Side-chain replacements in a minibinder against a TrmB domain protein

The target is a transcription regulator TrmB N-terminal domain-containing protein, and its sequence here, which may cover only one domain, is: MAELTPIEQIVLKALQDIGASDESKMKTADDIQKKCNRPKGQVNNALMSLVTKGVVVRKVREKAAGYYLTKTG

The starting design is a minibinder of 77 residues: MSRREINRIKRRIKPLAILYVAAEDNGDYALADRIDIRITDIVARAAERAGDDRVFVELAAFVMRSQEAERRRRKAQ

Backbone model:
Amino acid sequence: MAELTPIEQIVLKALQDIGASDESKMKTADDIQKKCNRPKGQVNNALMSLVTKGVVVRKVREKAAGYYLTKTG
Amino acid sequence: MSRREINRIKRRIKPLAILYVAAEDNGDYALADRIDIRITDIVARAAERAGDDRVFVELAAFVMRSQEAERRRRKAQ
């Protein structure tokens, strides 16, 4: 069951609001944290969870990893 | 990255996942936040060393399962 916690919903909305809709528009955890203004650890934990639920994709890069929304829907 | 290395990393992060839940239950959200940053750093660095986001997914799933198992254990007390 892919139920989202309140913090996960906030992080997901932040990704939607900053336009992280695909790989070319991926955003860092810092970008997301700035948008939702939640503690960094809460944001990081939520991103881990969203990635495991398949709602968000993480991409390794030379610098900060990027995150973007899947097209589940 | 080898299965042996992944298992070594899991042994590092499981105690942190348990401590995270304890901090959460105690209302020590500043401590819980610091523990999350440490867990995320370990997981992210492992994925970077491997050059493979499947490593991130596996380790993140392990963290989530470990936290949920500990939450259930505490509720059963």

The site follows a target helix that presents Lys40, Gly41, Gln42, Asn44, Asn45, Met48, Ser49, Val51 and Thr52. Target Pro39 lies in the loop just before it, and nearby strands supply target Arg58, Val60 and Tyr67. The surface thus offers a polar stretch, a hydrophobic patch and a positive charge on the strands.

In the starting design, binder helix 2 meets the polar stretch through Asp33, Asp36, Ile37 and Thr40. Binder helix 3 brings Phe56, Ala60, Ala61 and Met64 to the hydrophobic patch and its rim, while its Asp53 pairs with target Arg58 and its Gln67 hydrogen-bonds to target Asn45.

All structures and outcomes here come from computed predictions of the interface, with no affinity ever measured. Each variant makes its replacements in the working design, meaning the best binder so far, and is compared with it.

Variant 1. With Met64 to Tyr, affinity probably sinks far below that of the working design. Binder Met64, on helix 3, rests against target Met48 and Ser49. The tyrosine variant cannot be placed reliably on the target, so there are no new contacts to inspect. One reasonable inference is that a rigid ring with a polar tip fits poorly where a flexible, nonpolar chain can adapt. Met64 stays.

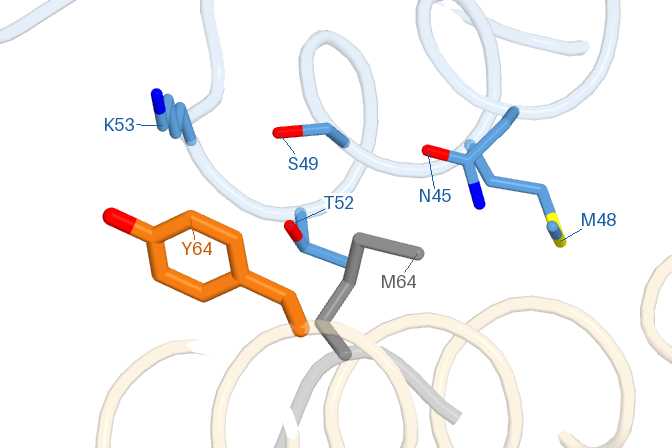
Binder Met64 to Tyr, with the old side chain in gray, the new one in orange, and target Asn45, Met48, Ser49, Thr52 and Lys53 in blue. Here and below, any dashes link polar atoms that lie close in one sampled model; the text follows the consensus of the predictions, so the two can differ.

Variant 2. Ala60 to Val is predicted to destabilize the complex severely. Binder Ala60, also on helix 3, touches target Met48, and with valine no dependable bound arrangement emerges. Valine branches right beside the backbone and has little freedom to move aside in a helix, so it may crowd a place where the two proteins approach closely. The working design keeps alanine.

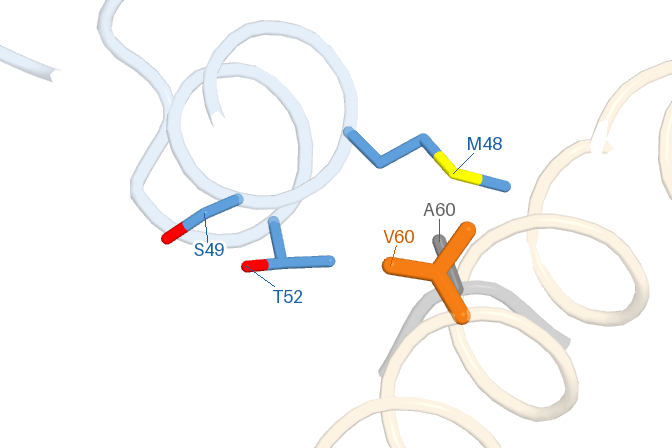
Binder Ala60 to Val, beside target Met48, Ser49 and Thr52.

Variant 3. With Asp33 to His and Glu48 to Trp, both on helix 2, the design is expected to bind about as well as before. Binder Asp33 hydrogen-bonds to the backbone of target Gly41 and Gln42. Histidine keeps the bond to target Gly41 and leans against target Pro39 and Lys40. Binder Glu48 only grazes target Val60 and Lys63, whereas tryptophan lies against that valine and bonds to the backbone of target Glu62. Meanwhile, binder Ile37 loses contact with target Lys40. Gains and losses may cancel, and neither replacement is kept.

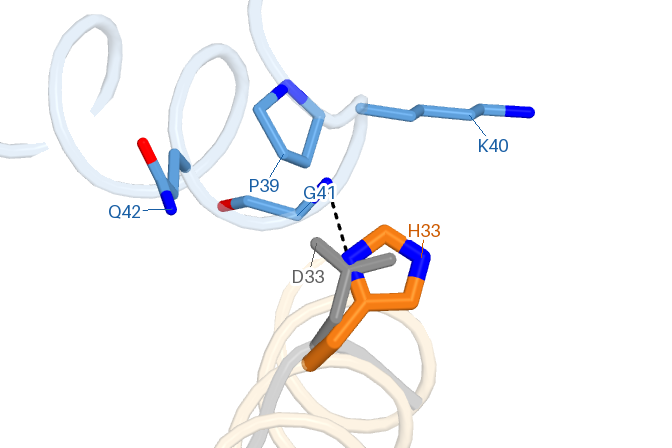
Binder Asp33 to His, near target Pro39, Lys40, Gly41 and Gln42.

Variant 4. For predicted binding, Asp53 to Glu is highly beneficial. Binder Asp53, on helix 3, forms a salt bridge with target Arg58, touches target Lys59 and Val60, and bonds to the backbone of that valine. Glutamate retains only the salt bridge, so the contacts alone do not explain the gain. Its extra methylene may let the charges meet with less strain, and glutamate generally suits a helix better than aspartate does. Glu53 enters the working design.

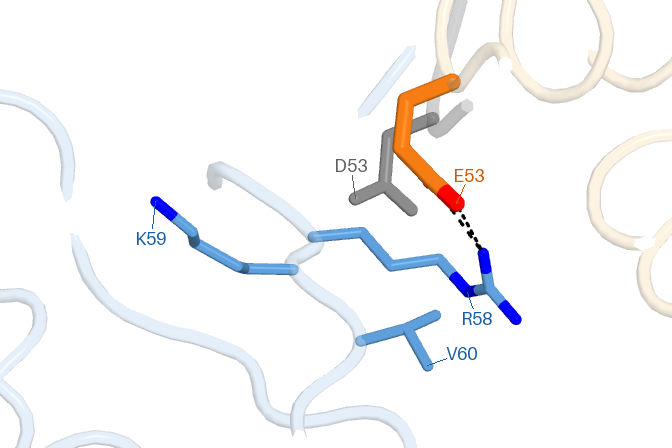
Binder Asp53 to Glu, with target Arg58, Lys59 and Val60.

Variant 5. The affinity of the Phe56 to His variant probably falls far below that of the working design. Binder Phe56 reaches from helix 3 to target Met48, Val51 and Arg58, linking the hydrophobic patch to the strands. With histidine, the binder's placement becomes uncertain. The smaller, more polar ring likely covers this surface poorly, and burying its nitrogens without partners would be costly. Phe56 is retained.

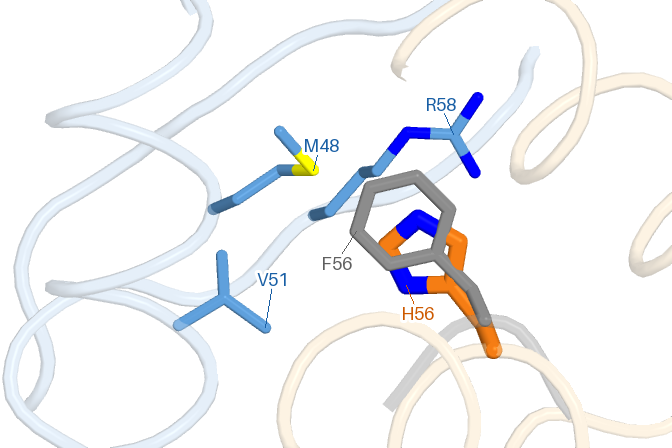
Binder Phe56 to His, with the variant laid onto the earlier design's pose beside target Met48, Val51 and Arg58.

Variant 6. Together, Ala61 to Val and Met64 to Ile destabilize the modelled complex. On helix 3, binder Val61 touches target Thr52 just as alanine does. Binder Ile64 keeps methionine's contact with target Ser49 but misses target Met48, and binder Phe56 parts from target Val51. Poorer coverage of the hydrophobic patch is a plausible cause, although neither replacement can be blamed alone. Both are dropped.

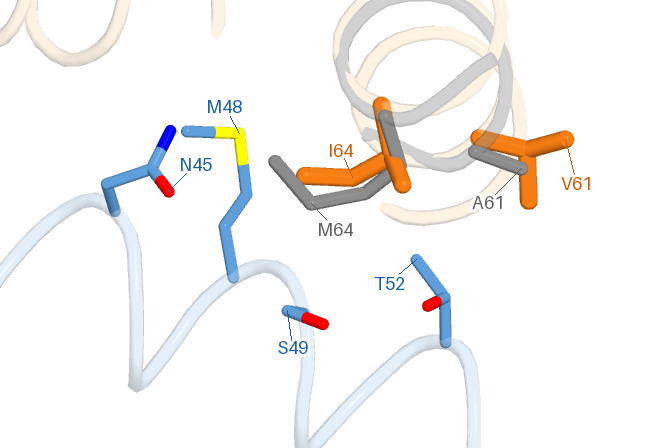
Binder Met64 to Ile and Ala61 to Val, facing target Asn45, Met48, Ser49 and Thr52.

Variant 7. With Asp33 to Phe and Ala44 to Gln, both on helix 2, the design is predicted to bind far worse. Binder Asp33 now touches target Gly41 and bonds to its backbone. Phenylalanine sits against target Lys40 and Gly41 but cannot supply that bond. Binder Gln44 hydrogen-bonds to target Arg58, which alanine scarcely reaches. The lost backbone bond may outweigh these additions, but the pair leaves the cause unresolved. The working design is unchanged.

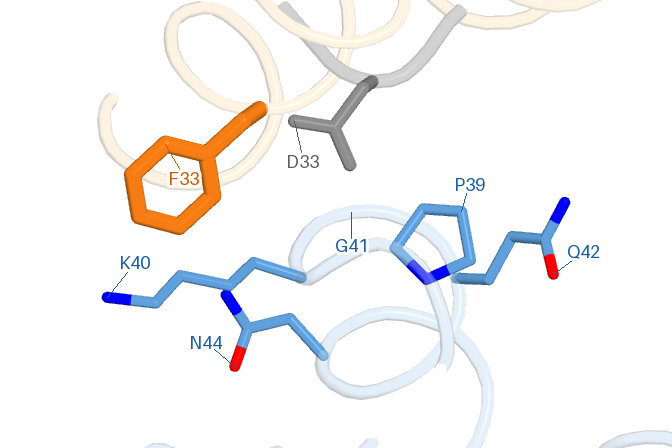
Binder Asp33 to Phe, among target Pro39, Lys40, Gly41, Gln42 and Asn44.

Variant 8. Lys14 to Arg combined with Lys75 to Ala is beneficial for computed binding. Binder position 14 lies on helix 1 and position 75 on helix 3, and neither has a lasting contact with the target before or after. Elsewhere, binder Asp33 gains contact with target Pro39, and binder Val63 with target Met48. The effect seems indirect, perhaps a small shift in how the helices settle, and its source is not evident from the contacts. Both replacements are carried forward.

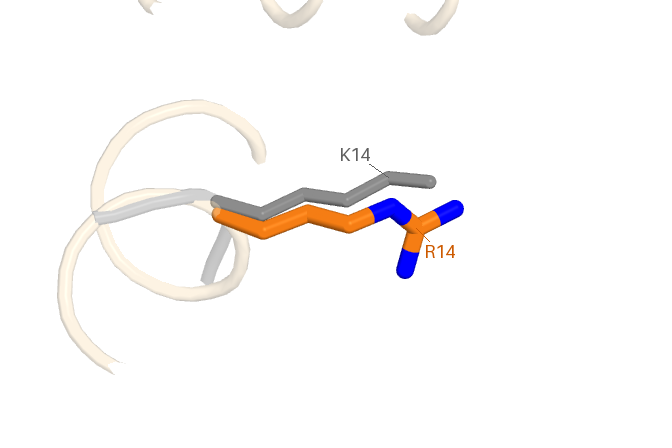
Binder Lys14 to Arg, with no target residue near enough to be drawn.

Variant 9. With Arg4 to Lys and Ile37 to Glu, affinity probably drops below that of the working design. Binder position 4, on helix 1, makes no steady contact in either form. On helix 2, binder Ile37 lies against target Lys40, while glutamate hardly meets it, and binder Asp33 also loses target Pro39. A nearby lysine does not guarantee a salt bridge, and its hydrocarbon stem may be better served by a nonpolar neighbor. That reading is tentative because the replacements come together. Neither is kept.

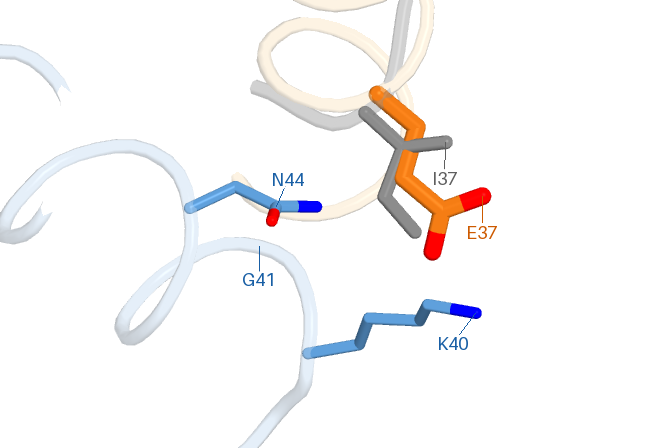
Binder Ile37 to Glu, near target Lys40, Gly41 and Asn44.

Variant 10. Asp33 to Ser is expected to destabilize the complex. Binder Asp33 touches target Pro39 and Gly41 and bonds to the backbone of target Gly41 and Gln42. Serine keeps only the bond to the glycine. In addition, binder Ile37 loses target Lys40, and binder Val63 loses target Met48. The first turn of a helix exposes backbone NH groups, and aspartate probably caps those of the target more fully than the shorter serine can. Asp33 stays.

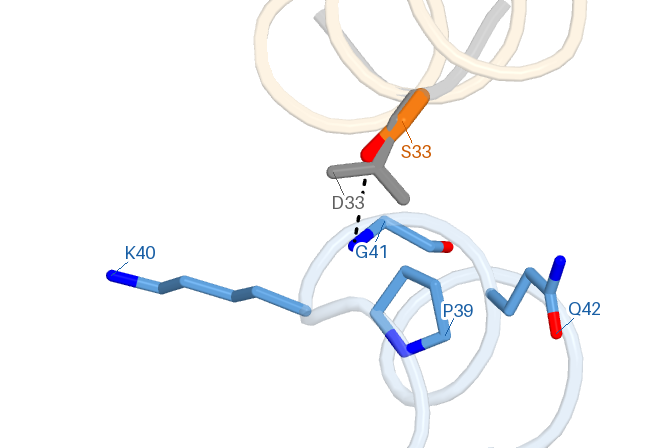
Binder Asp33 to Ser, beside target Pro39, Lys40, Gly41 and Gln42.

Variant 11. With Ala47 to Met and Phe56 to Leu, the design is predicted to bind much worse. Binder Ala47, on helix 2, only brushes target Arg58, while binder Phe56 spans target Met48, Val51 and Arg58. The variant yields no trustworthy bound structure. Leucine is hydrophobic but may lack the ring's reach and flat face, and methionine could also crowd the target arginine. Both replacements are set aside.

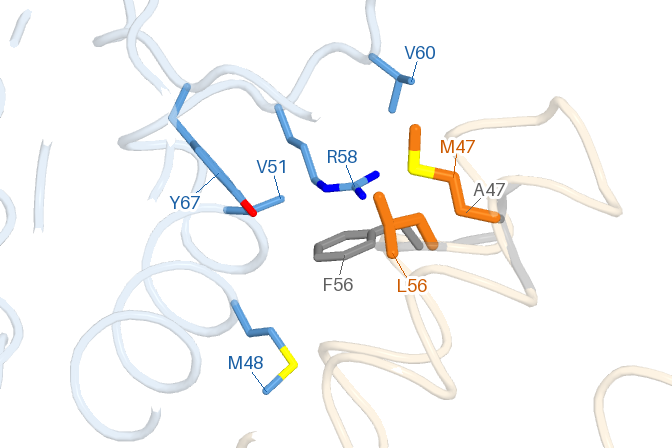
Binder Phe56 to Leu and Ala47 to Met, laid onto the earlier design's pose with target Met48, Val51, Arg58, Val60 and Tyr67.

Variant 12. For modelled binding, Tyr20 to Lys with Thr40 to Asp is beneficial. On helix 1, binder Tyr20 has no persistent target contact, and lysine just grazes target Asn45. On helix 2, binder Thr40 touches target Asn44, while aspartate reaches target Met48 as well. Binder Val43 also comes to rest against that methionine. Aspartate is not an obvious partner for a nonpolar side chain, so the benefit may reflect closer seating of helix 2. Neither replacement earns separate credit, and both join the working design.

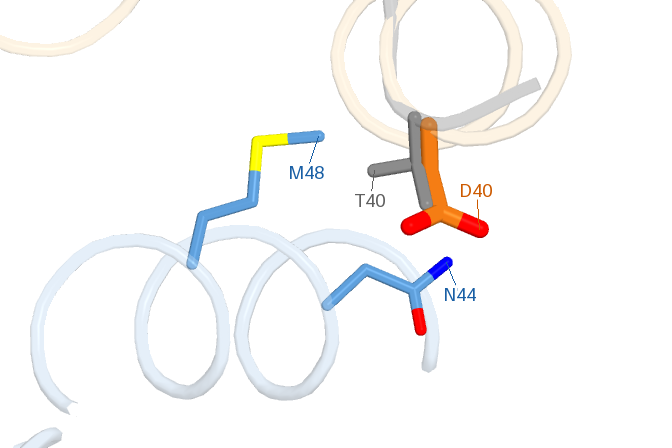
Binder Thr40 to Asp, with target Asn44 and Met48.

Variant 13. The affinity of the Gln67 to Trp variant probably sinks below that of the working design. Binder Gln67, on helix 3, hydrogen-bonds to target Asn45, whereas tryptophan makes only glancing contact there. Amide side chains pair readily because each can donate and accept hydrogen bonds, and the bulky indole apparently offers too little in exchange. Gln67 is retained.

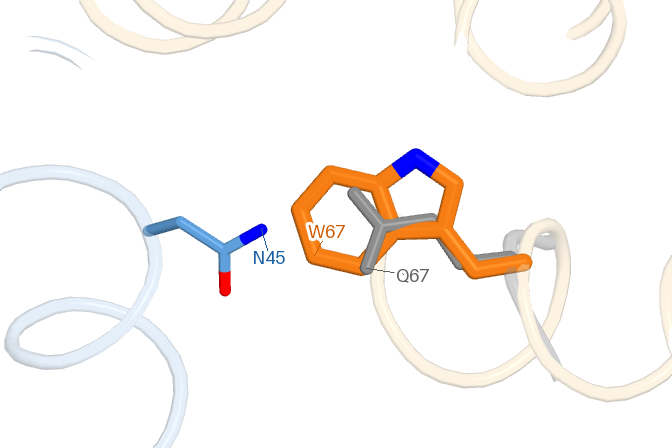
Binder Gln67 to Trp, next to target Asn45.

Variant 14. Ala44 to Glu with Met64 to Phe is computed to destabilize the complex. Binder Ala44 skims target Arg58, and glutamate merely skims target Arg58 and Tyr67 without forming a salt bridge. Binder Phe64 preserves methionine's contacts with target Met48 and Ser49 and adds target Asn45, but binder Asp36 loses its hydrogen bond to that asparagine. The ring may disturb the neighboring polar contacts, though the glutamate could also contribute. Neither is carried forward.

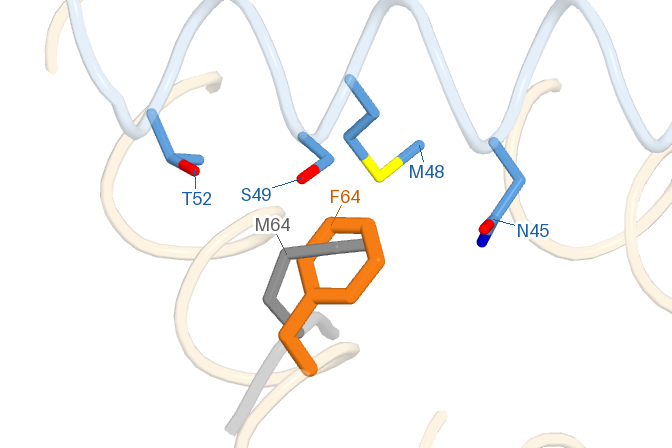
Binder Met64 to Phe, facing target Asn45, Met48, Ser49 and Thr52.

Variant 15. With Asp33 to Asn and Asp36 to Leu, predicted binding is about the same. Binder Asn33 keeps the bonds to the backbone of target Gly41 and Gln42 but gives up the packing against target Pro39 and Gly41. Binder Leu36 still touches target Gly41 and Asn45, without aspartate's hydrogen bond to the latter, and binder Val43 loses target Met48. The level outcome suggests that negative charge is dispensable at these helix 2 positions, at least in this combination. The working design keeps both aspartates.

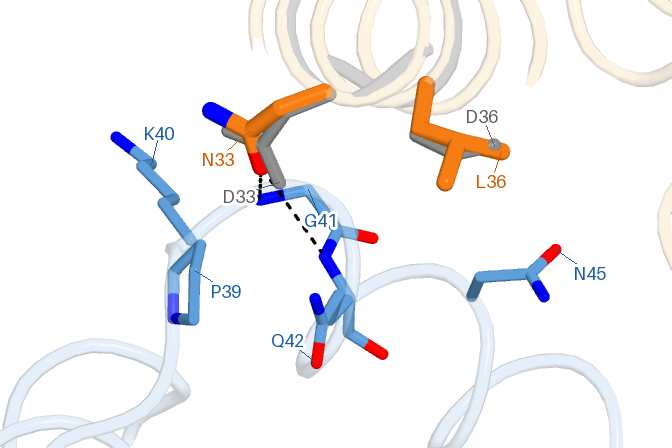
Binder Asp33 to Asn and Asp36 to Leu, near target Pro39, Lys40, Gly41, Gln42 and Asn45.

Variant 16. Val43 to His with Phe56 to Asp is very harmful to predicted binding. Binder Val43 and Phe56 approach target Met48 from helices 2 and 3, and the ring also covers target Val51 and Arg58. After the replacements, no reliable docked position is found. Both put polar groups against the hydrophobic patch, which likely sacrifices packing and makes it costly to shed water, but their shares cannot be separated. Both are discarded.

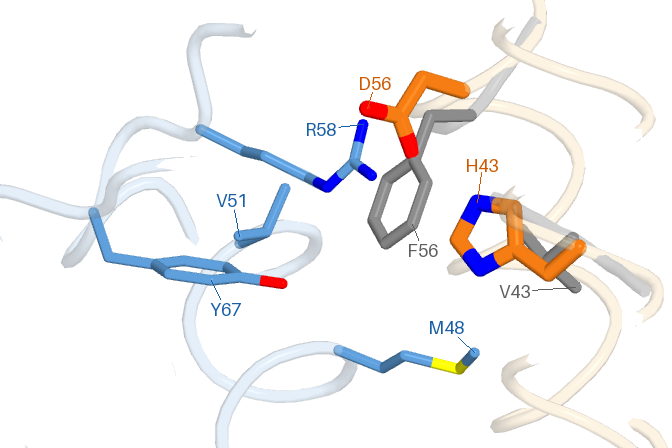
Binder Phe56 to Asp and Val43 to His, laid onto the earlier design's pose with target Met48, Val51, Arg58 and Tyr67.

The best design overall is variant 12, which carries Lys14 to Arg, Tyr20 to Lys, Thr40 to Asp, Asp53 to Glu and Lys75 to Ala. It is predicted to bind far better than the starting design, and its interface is modelled with confidence.

Its sequence is: MSRREINRIKRRIRPLAILKVAAEDNGDYALADRIDIRIDDIVARAAERAGDERVFVELAAFVMRSQEAERRRRAAQ

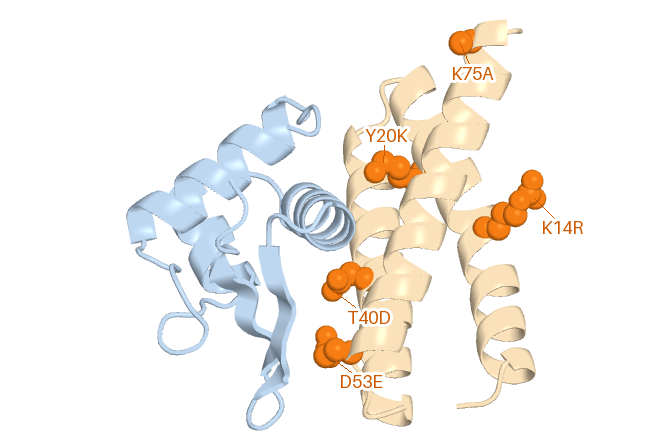
The whole final complex, with the target in pale blue, the binder in pale orange and the side chains that differ from the start as orange spheres.

The predictions favor a binder that encloses target Met48 in closely fitted, mostly nonpolar side chains. On binder helix 3, this means a nonpolar aromatic ring at Phe56, a small side chain at Ala60 and a flexible one at Met64. Binder Val63, Val43 and Asp40 complete the enclosure. At the strands, binder position 53 pairs with target Arg58, and glutamate is strongly preferred to aspartate.

At the polar end of the site, the predictions favor a hydrogen-bond acceptor at binder position 33 that reaches the backbone of target Gly41 and Gln42. Aspartate serves, while asparagine and histidine appear tolerated in the combinations tried, as does leucine at binder position 36. The favored design also keeps nonpolar Ile37 against target Lys40 and the amide of Gln67 bonded to target Asn45.

In the binder, the clearest things to avoid are added bulk at position 60, a polar residue at 56, serine at 33, tyrosine at 64 and tryptophan at 67. Paired replacements also cast doubt on leucine at 56, isoleucine or phenylalanine at 64, phenylalanine at 33 and glutamate at 37. Against this target, the predictions appear to reward side chains that fit well more than those that simply touch more of the surface.